Side-chain recognition between an antibody Fv and a DsrE/DsrF-like protein

The target is a DsrE/DsrF-like family protein from the Terrabacteria group.

Target sequence: MAKIAFWITAGPDQPLKALSGLRLAQRLRTTRDQKDVQVYLFGPGVGLTTDSNPQIQEVLKDLREAAVPVHACPANVKQLGLDEAAVLATGVALRPAGEVLLELVDQGYQVVGV

Starting Fv, with each chain numbered sequentially: VH: QVQLQESGPGLVKPSETLSLTCTVSGGSIGSDVYIWGWIRQPPGKGLEWIGSIFAKGFSFYNPSLKSRVTISVDTSKNQFSLKMNSMTAADTAVYYCARERYAKIDEEDGTVVWYFAYWGQGTLVTVSS VL: QSALTQPPSVSGAPGQRVAISCTGSSAKIRASDYIHWYQQLPRTAPKLLIYGNSNRASGVPDRFSGSQSGTSASLVITGLQPEDEADYFCQSYNQSNFVSVFGTGTKVTVL

Backbone model:
């Protein structure tokens, strides 16, 4: 069983890049039966949470239904001027990037940047 | 002030399915960001979290119960529900519904935590042949 | 998943201090493992006392305090009062996957 965390920096202005990473994370969990898959939305990637693009919203919903933890950086939520309640309503956790990254490394995750 | 009330049968036969409903008053399931949970307590024993759900229908469950539990929300009736299959005597308990809230616990780093802020009165469910 | 271990009971005279430990079977307590504390008076639903390790819920007196260090968390009641006689439960709430685990519970008796 692999331990893979997807560190997503691609935002709504790079939808193919973001979708490719997110859909890979979802398919590792659902098609390849990897239990230890996580997503961290960082920088522009935090904007994916509330973006109106239906393909982005669909893959985020699929990730949560597959029980893939999805995090967003609280500092970037503030920096992007996003509504915190709207972000939380999508089922993402708001935890600082430094804290989550160290936790992932300590737990033996391979961190993949997108 | 928000209030939560459990309703459903007090007696369930072994192998049957439990169905409970939590009715929310004094607030709307669909108008704010909350998580809605089910917790149980066998008589004289401790608390066990069963599962929780966001108003938009995303749910998560205690791994030990996941195979036989479904939680759903009906925003038009302001209710959320618990279905638990294959009941046994070990499932006899007081069942609580609860509303989870979030709080920012560190203003500088923005860390948010969720907790069970409001609880219903509980309803006893007995599993008996 | 591991239960959080608490002493089955603690007791103290009015005005004294009692402490309740909450220990996970996992060796590490990381920042993602936030501890909450609940009070359950006889025949009532639980009530939140402490959230996020050390933050008092609204209306909870100063005599209740929570802390987390190393592999355990603690609830301390100072100035113990007769109405504090209740069951107390810790809860580990994983904020990444939203999975909750409650402690085994501690009965506080006021002598």
């Amino acid at each position: 069983m692999a331990k893979i965390a997807f560190w997503i920096t691609a935002g709504p202005d790079q939808p193919l890049k973001a979708l490719s990473g997110l859909r890979l994370a979802q398919r590792l969990r659902t098609t390849r039966d990897q239990k230890d898959v996580q997503v961290y939305l960082f920088g522009p990637g935090v904007g994916l949470t509330t973006d109106s693009n239906p393909q982005i919203q669909e893959v985020l919903k699929d990730l949560r239904e597959a029980a893939v933890p999805v995090h967003a950086c609280p500092a970037n939520v503030k920096q992007l001027g996003l509504d915190e309640a709207a972000v939380l309503a999508t089922g993402v956790a708001l935890r600082p990037a430094g804290e989550v990254l160290l936790e992932l490394v300590d737990q033996g995750y391979q961190v993949v940047g997108v | 002030q928000v209030q939560l009330q459990e309703s459903g049968p007090g007696l369930v036969k072994p192998s049957e399915t439990l169905s409970l409903t939590c009715t929310v008053s004094g607030g709307s399931i669909g108008s704010d960001v909350y998580i809605w949970g089910w917790i149980r307590q066998p008589p004289g024993k401790g608390l066990e979290w069963i599962g929780s759900i966001f108003a938009k229908g995303f749910s998560f469950y205690n791994p030990s119960l996941k195979s036989r539990v479904t939680i759903s929300v009906d925003t038009s009736k302001n209710q959320f529900s618990l279905k638990m299959n294959s009941m046994t005597a070990a499932d006899t308990a007081v069942y609580y519904c609860a509303r989870e809230r979030y709080a920012k616990i560190d203003e500088e780093d923005g860390t948010v935590v969720w907790y069970f802020a409001y609880w219903g009165q509980g309803t006893l469910v007995t599993v008996s042949s | 998943q591991s239960a959080l271990t608490q002493p089955p009971s603690v007791s103290g005279a009015p005005g004294q201090r009692v402490a309740i430990s909450c220990t996970g079977s996992s060796a590490k307590i990381r920042a993602s493992d936030y501890i909450h504390w609940y009070q359950q008076l006889p025949r009532t639903a639980p009530k939140l006392l402490i959230y996020g390790n050390s933050n008092r819920a609204s209306g909870v007196p100063d005599r209740f305090s929570g802390s987390q260090s190393g592999t355990s968390a603690s609830l301390v009641i100072t100035g113990l009062q007769p109405e504090d006689e209740a069951d107390y439960f810790c809860q580990s709430y994983n904020q990444s996957n939203f999975v909750s685990v409650f402690g085994t519970g501690t009965k506080v008796t006021v002598l």

All structures and binding effects described here are model predictions and should not be taken as experimental results.

The first variant changes light-chain Ala31 to Gln, and predicted affinity is about the same. Alanine only grazes the target's Arg95 and Glu99. Glutamine also reaches toward Glu103, but its amide forms no steady hydrogen bond. The starting design remains the current lead.

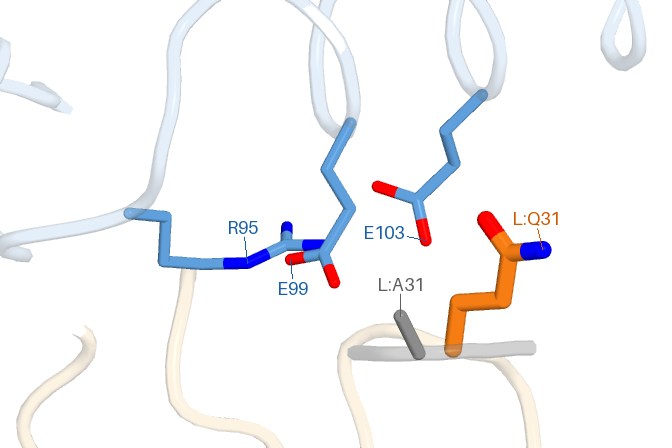
Light-chain Ala31 to Gln near target Arg95, Glu99 and Glu103, with the old side chain in gray, the new one in orange and target residues in blue. Throughout, dashed lines are the polar contacts of just the one model drawn; the text counts only contacts that most of the models share.

Heavy-chain Phe54 to Arg, together with light-chain Arg30 to Lys, gives much lower predicted affinity. In the current lead, Phe54 rests against target Gly91 and Arg30 brushes target Glu103. The variant cannot be placed reliably on the target, so its contacts are unknown. Putting a charge where a nonpolar ring lay is a plausible cause, although the edits are not separated here. Neither is kept.

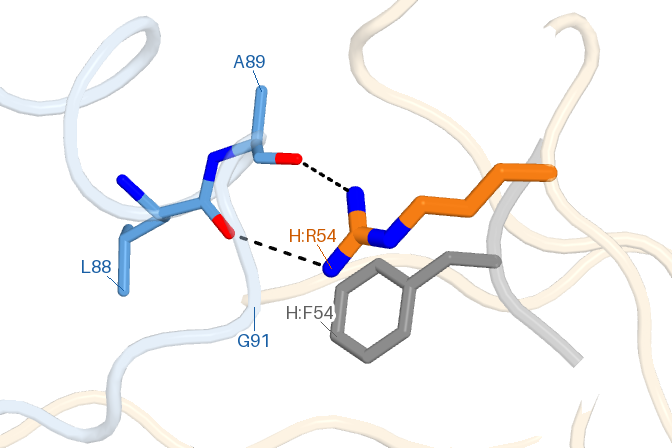
Heavy-chain Phe54 to Arg, with target Leu88, Ala89 and Gly91.

The next variant combines heavy-chain Tyr102 to Phe with light-chain Phe98 to Tyr, and predicted affinity is far lower. Phe102 keeps the contact with target Leu88 and adds Ala85, while Tyr98 hydrogen bonds to the backbone of target Gly91, where phenylalanine had packed. Elsewhere, heavy-chain Asp32 gains target Ala89, but heavy-chain Val33 loses Leu88 and Ala89, and heavy-chain Val112 loses its backbone hydrogen bond with target Leu94. The new bond may come at the price of a shifted fit, and the pair is dropped.

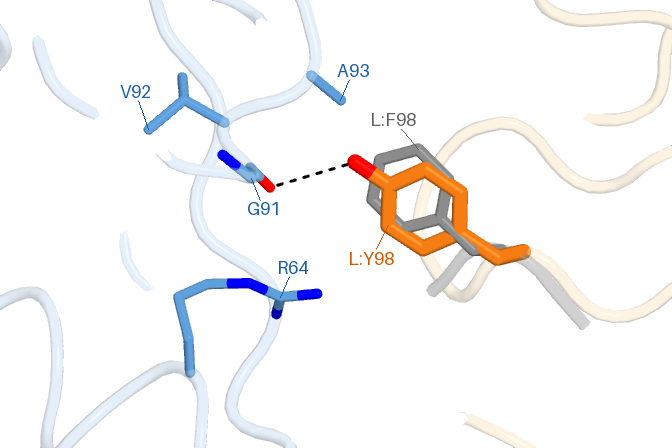
Light-chain Phe98 to Tyr, with target Arg64, Gly91, Val92 and Ala93.

With heavy-chain Phe58 to Ile and light-chain Tyr34 to Gly, predicted affinity is much lower. Ile58 retains target Arg64 and adds Thr90, and heavy-chain Phe54 gains Leu88, but Gly34 gives up the tyrosine's faint contact with target Glu99. The same heavy-chain Val33 contacts and Val112 backbone bond disappear. Removing the tyrosine ring could loosen the surrounding loops, though this variant cannot assign blame. The current lead stands.

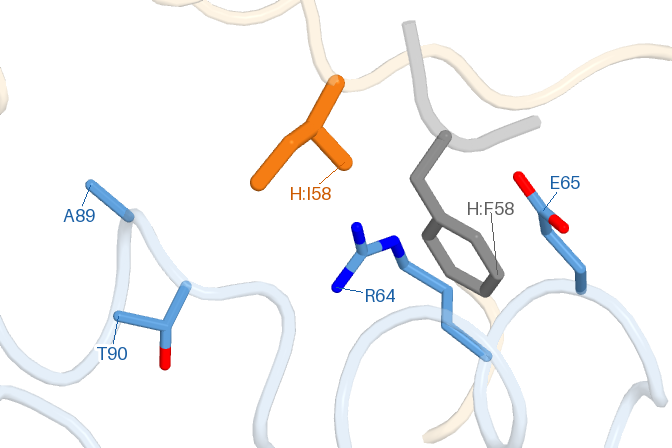
Heavy-chain Phe58 to Ile, with target Arg64, Glu65, Ala89 and Thr90.

Changing light-chain Asn97 to Phe makes predicted affinity higher. The asparagine in this CDR-L3 position scarcely reaches target Pro69, whereas phenylalanine packs against it. Proline offers a nonpolar ring that suits an aromatic partner, and covering it probably accounts for the gain. This variant becomes the current lead.

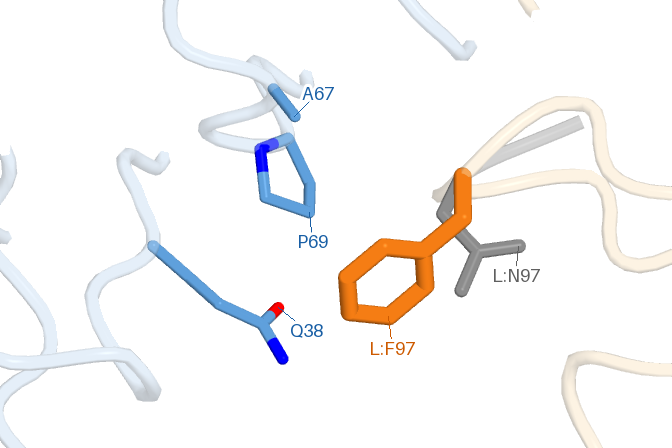
Light-chain Asn97 to Phe, with target Gln38, Ala67 and Pro69.

Heavy-chain Phe54 to Gly is paired with light-chain Ser32 to Asp, and predicted affinity is far lower. Glycine gives up the packing on target Gly91. Ser32 had hydrogen bonded to target Glu103; aspartate instead forms a salt bridge with Arg95 while sitting close to the like charge of Glu103. Heavy-chain Tyr102 gains target Ala85, but Val33 loses Leu88 and the Val112 backbone bond breaks again. Lost packing and charge repulsion may both contribute, and neither edit is retained.

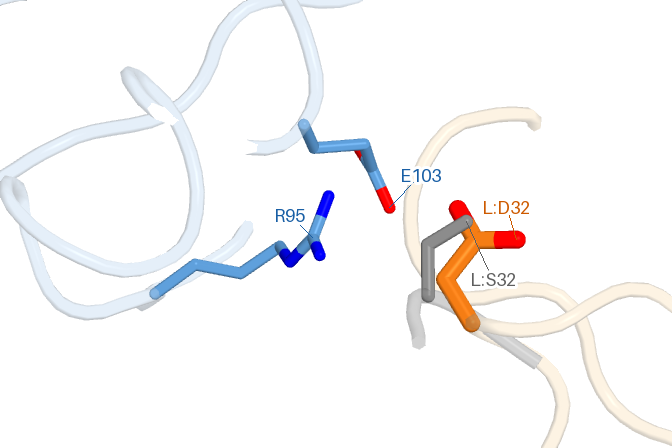
Light-chain Ser32 to Asp, with target Arg95 and Glu103.

On its own, heavy-chain Phe54 to Leu yields lower predicted affinity. Where the ring packed on target Gly91, leucine makes only glancing contact with Ala89 and Gly91. In these surroundings the smaller side chain seems unable to settle against the surface, so the current lead keeps Phe54.

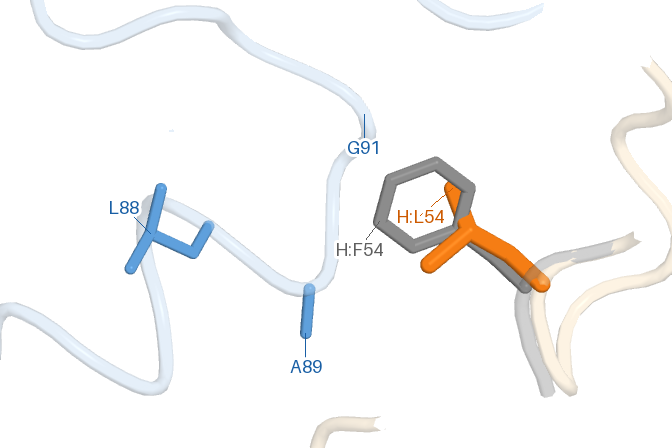
Heavy-chain Phe54 to Leu, with target Leu88, Ala89 and Gly91.

When heavy-chain Phe54 to Leu and Phe58 to Ile are made together, predicted affinity is higher. Leu54 now packs on target Ala89. Ile58 holds target Arg64 and Thr90, though not the Lys61 contact that Phe58 has in the current lead, and light-chain Phe98 gains target Val92. Since Leu54 alone was unfavorable, these CDR-H2 neighbors appear to be coupled, perhaps because the smaller residue at 58 lets leucine seat itself. Both edits enter the current lead.

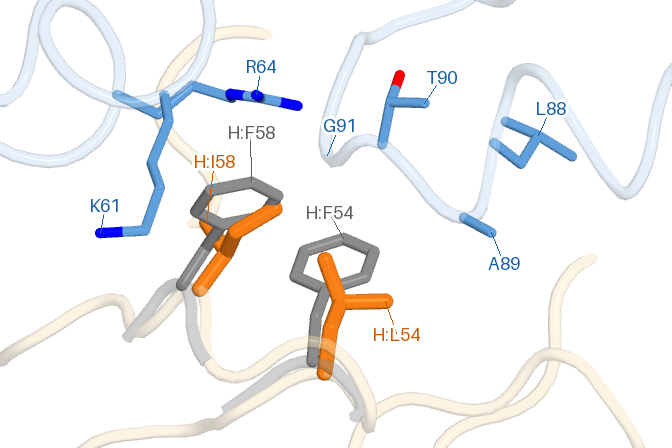
Heavy-chain Phe54 to Leu and Phe58 to Ile, with target Lys61, Arg64, Leu88, Ala89, Thr90 and Gly91.

Light-chain Arg30 to Lys leaves predicted affinity essentially unchanged. The arginine has no persistent target contact in the current lead, and lysine, with the same charge, merely skims Gln107. The edit is not kept. Its neutrality here suggests that heavy-chain Arg54 was the main liability when the two were paired.

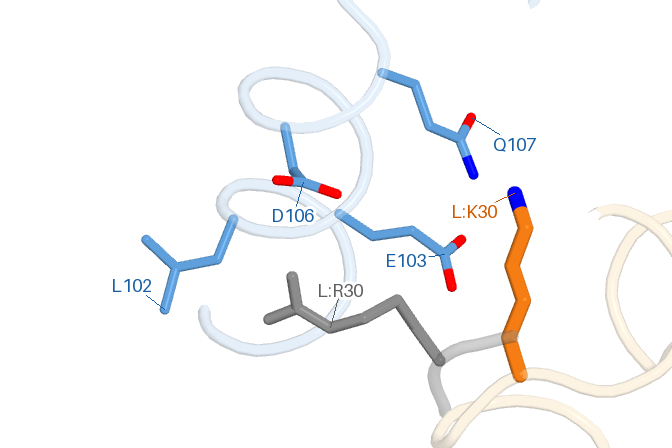
Light-chain Arg30 to Lys, with target Leu102, Glu103, Asp106 and Gln107.

For light-chain Ser96 to Asn, predicted affinity is much lower. Serine packs on target His71 and hydrogen bonds to His71 and Arg95. Asparagine does all of this and also packs on Pro69, so the contacts do not explain the loss. The larger amide may fit with strain, but that is conjecture. Serine stays.

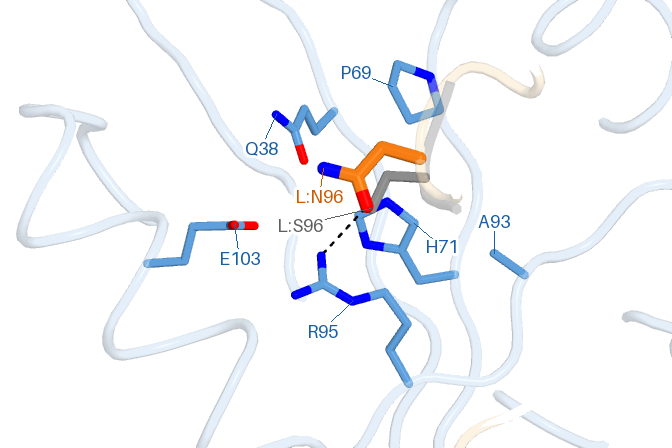
Light-chain Ser96 to Asn, with target Pro69, His71, Ala93 and Arg95 among the residues drawn.

Returning heavy-chain Ile58 to Phe, along with light-chain Arg30 to Gly, results in lower predicted affinity. Phe58 regains target Lys61 beside Arg64 and Thr90, while position 30 has no steady contact either way. The outcome agrees with the earlier weakness of Leu54 alongside Phe58, although an effect of glycine on its loop cannot be excluded. The current lead is unchanged.

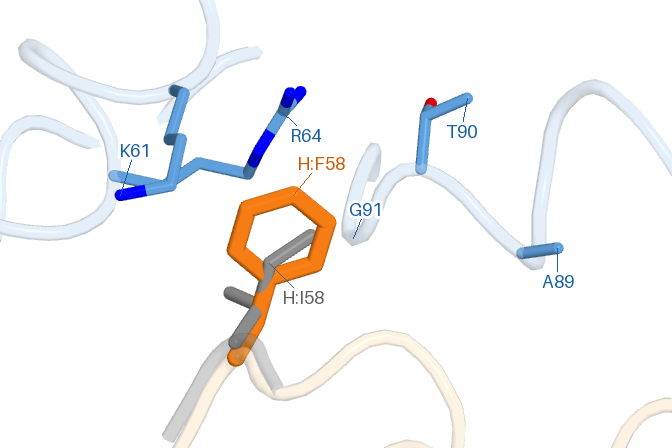
Heavy-chain Ile58 to Phe, with target Lys61, Arg64, Ala89, Thr90 and Gly91.

A variant carrying heavy-chain Asp109 to Glu and light-chain Gln95 to Ile has higher predicted affinity. Glu109 packs on target Pro96 as aspartate did. Gln95 only brushed target Ala93, whereas isoleucine packs on target Arg95, whose aliphatic stem can accept a hydrophobic partner. That is the more visible change, but neither edit is tested alone. Both pass into the current lead.

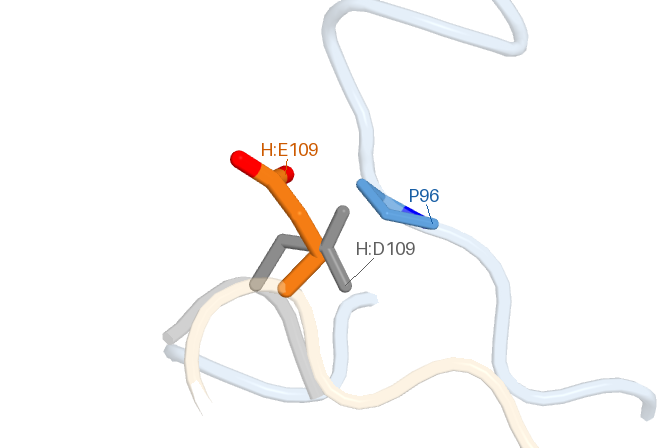
Heavy-chain Asp109 to Glu, with target Pro96.

Heavy-chain Gly110 to Tyr plus light-chain Phe98 to Thr makes predicted affinity far lower. Tyr110 packs on target Pro74, which glycine hardly reached. Threonine, however, keeps none of the contacts of Phe98 with target Arg64, Gly91, Val92 and Ala93, and heavy-chain Trp114 loses target Leu88. Removing so well engaged a ring is the likelier cause, though Tyr110 may share the cost. Both edits are discarded.

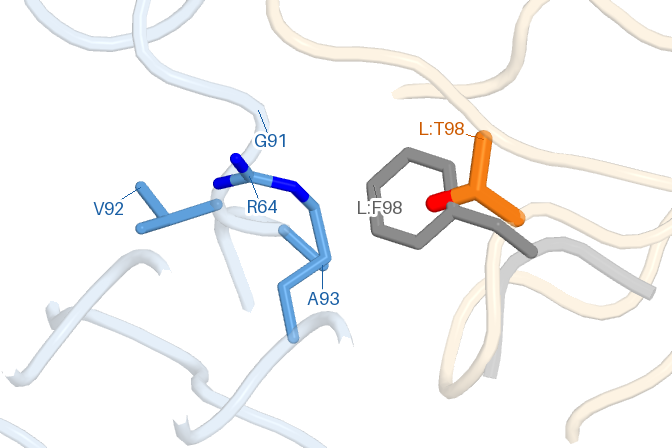
Light-chain Phe98 to Thr, with target Arg64, Gly91, Val92 and Ala93.

With heavy-chain Gly57 to Thr and Gly110 to Ser, predicted affinity is lower. Thr57 loses a marginal contact with target Glu65, while Ser110 packs on target Pro74. The light-chain contacts also shift: Ile95 gains target Ala93 and Phe97 gains Ala67 and Val68, but Phe98 loses Val92, and Ser96 loses its packing on His71 and its hydrogen bond to Arg95. Either glycine may permit a loop shape that a side chain disturbs, and both are preserved.

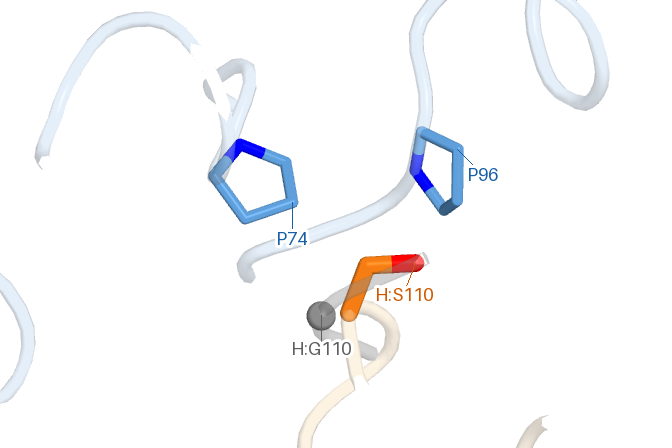
Heavy-chain Gly110 to Ser, with target Pro74 and Pro96.

The best design overall therefore carries heavy-chain Phe54 to Leu, Phe58 to Ile and Asp109 to Glu, with light-chain Gln95 to Ile and Asn97 to Phe. Its predicted affinity is far higher than that of the starting design, and its interface is modelled with confidence.

Final design: VH: QVQLQESGPGLVKPSETLSLTCTVSGGSIGSDVYIWGWIRQPPGKGLEWIGSILAKGISFYNPSLKSRVTISVDTSKNQFSLKMNSMTAADTAVYYCARERYAKIDEEEGTVVWYFAYWGQGTLVTVSS VL: QSALTQPPSVSGAPGQRVAISCTGSSAKIRASDYIHWYQQLPRTAPKLLIYGNSNRASGVPDRFSGSQSGTSASLVITGLQPEDEADYFCQSYNISFFVSVFGTGTKVTVL

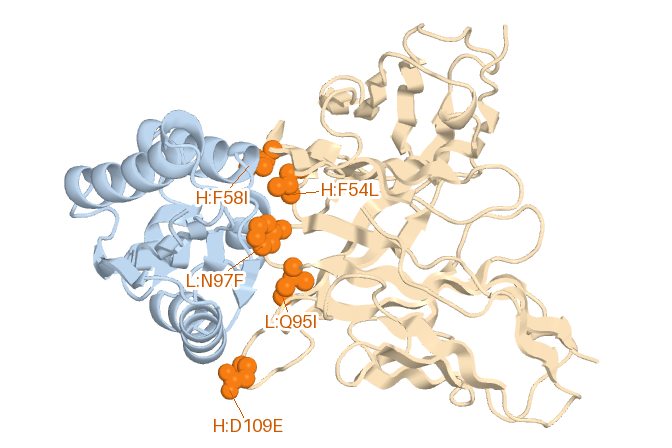
The whole final complex, with the target in pale blue, the binder in pale orange and side chains that differ from the start as orange spheres.

Against this target, the predictions favor nonpolar packing around a few polar anchors. Heavy-chain Tyr102, Val112 and Trp114 cover target Leu88, Val33 meets Ala85, Glu109 rests on Pro96, and Lys104 forms a salt bridge with Glu84. The backbone hydrogen bond from heavy-chain Val112 to target Leu94 appears worth protecting, since its loss accompanies several large falls in predicted affinity. Heavy-chain positions 54 and 58 do best as an aliphatic pair, with leucine on target Ala89 and isoleucine on Lys61, Arg64 and Thr90.

In CDR-L3, the predictions favor light-chain Ile95 against target Arg95, a small Ser96 hydrogen bonding to His71 and Arg95, Phe97 on Pro69, and Phe98 across Arg64 and Gly91 to Ala93. They disfavor asparagine at light-chain 96, and leucine at heavy-chain 54 while 58 remains phenylalanine. On the weaker evidence of paired edits, they also argue against arginine or glycine at heavy-chain 54, replacing the heavy-chain glycines at 57 and 110, aspartate at light-chain 32, glycine at light-chain 34, and tyrosine or threonine at light-chain 98. An added contact is favored only when the rest of the fit survives it.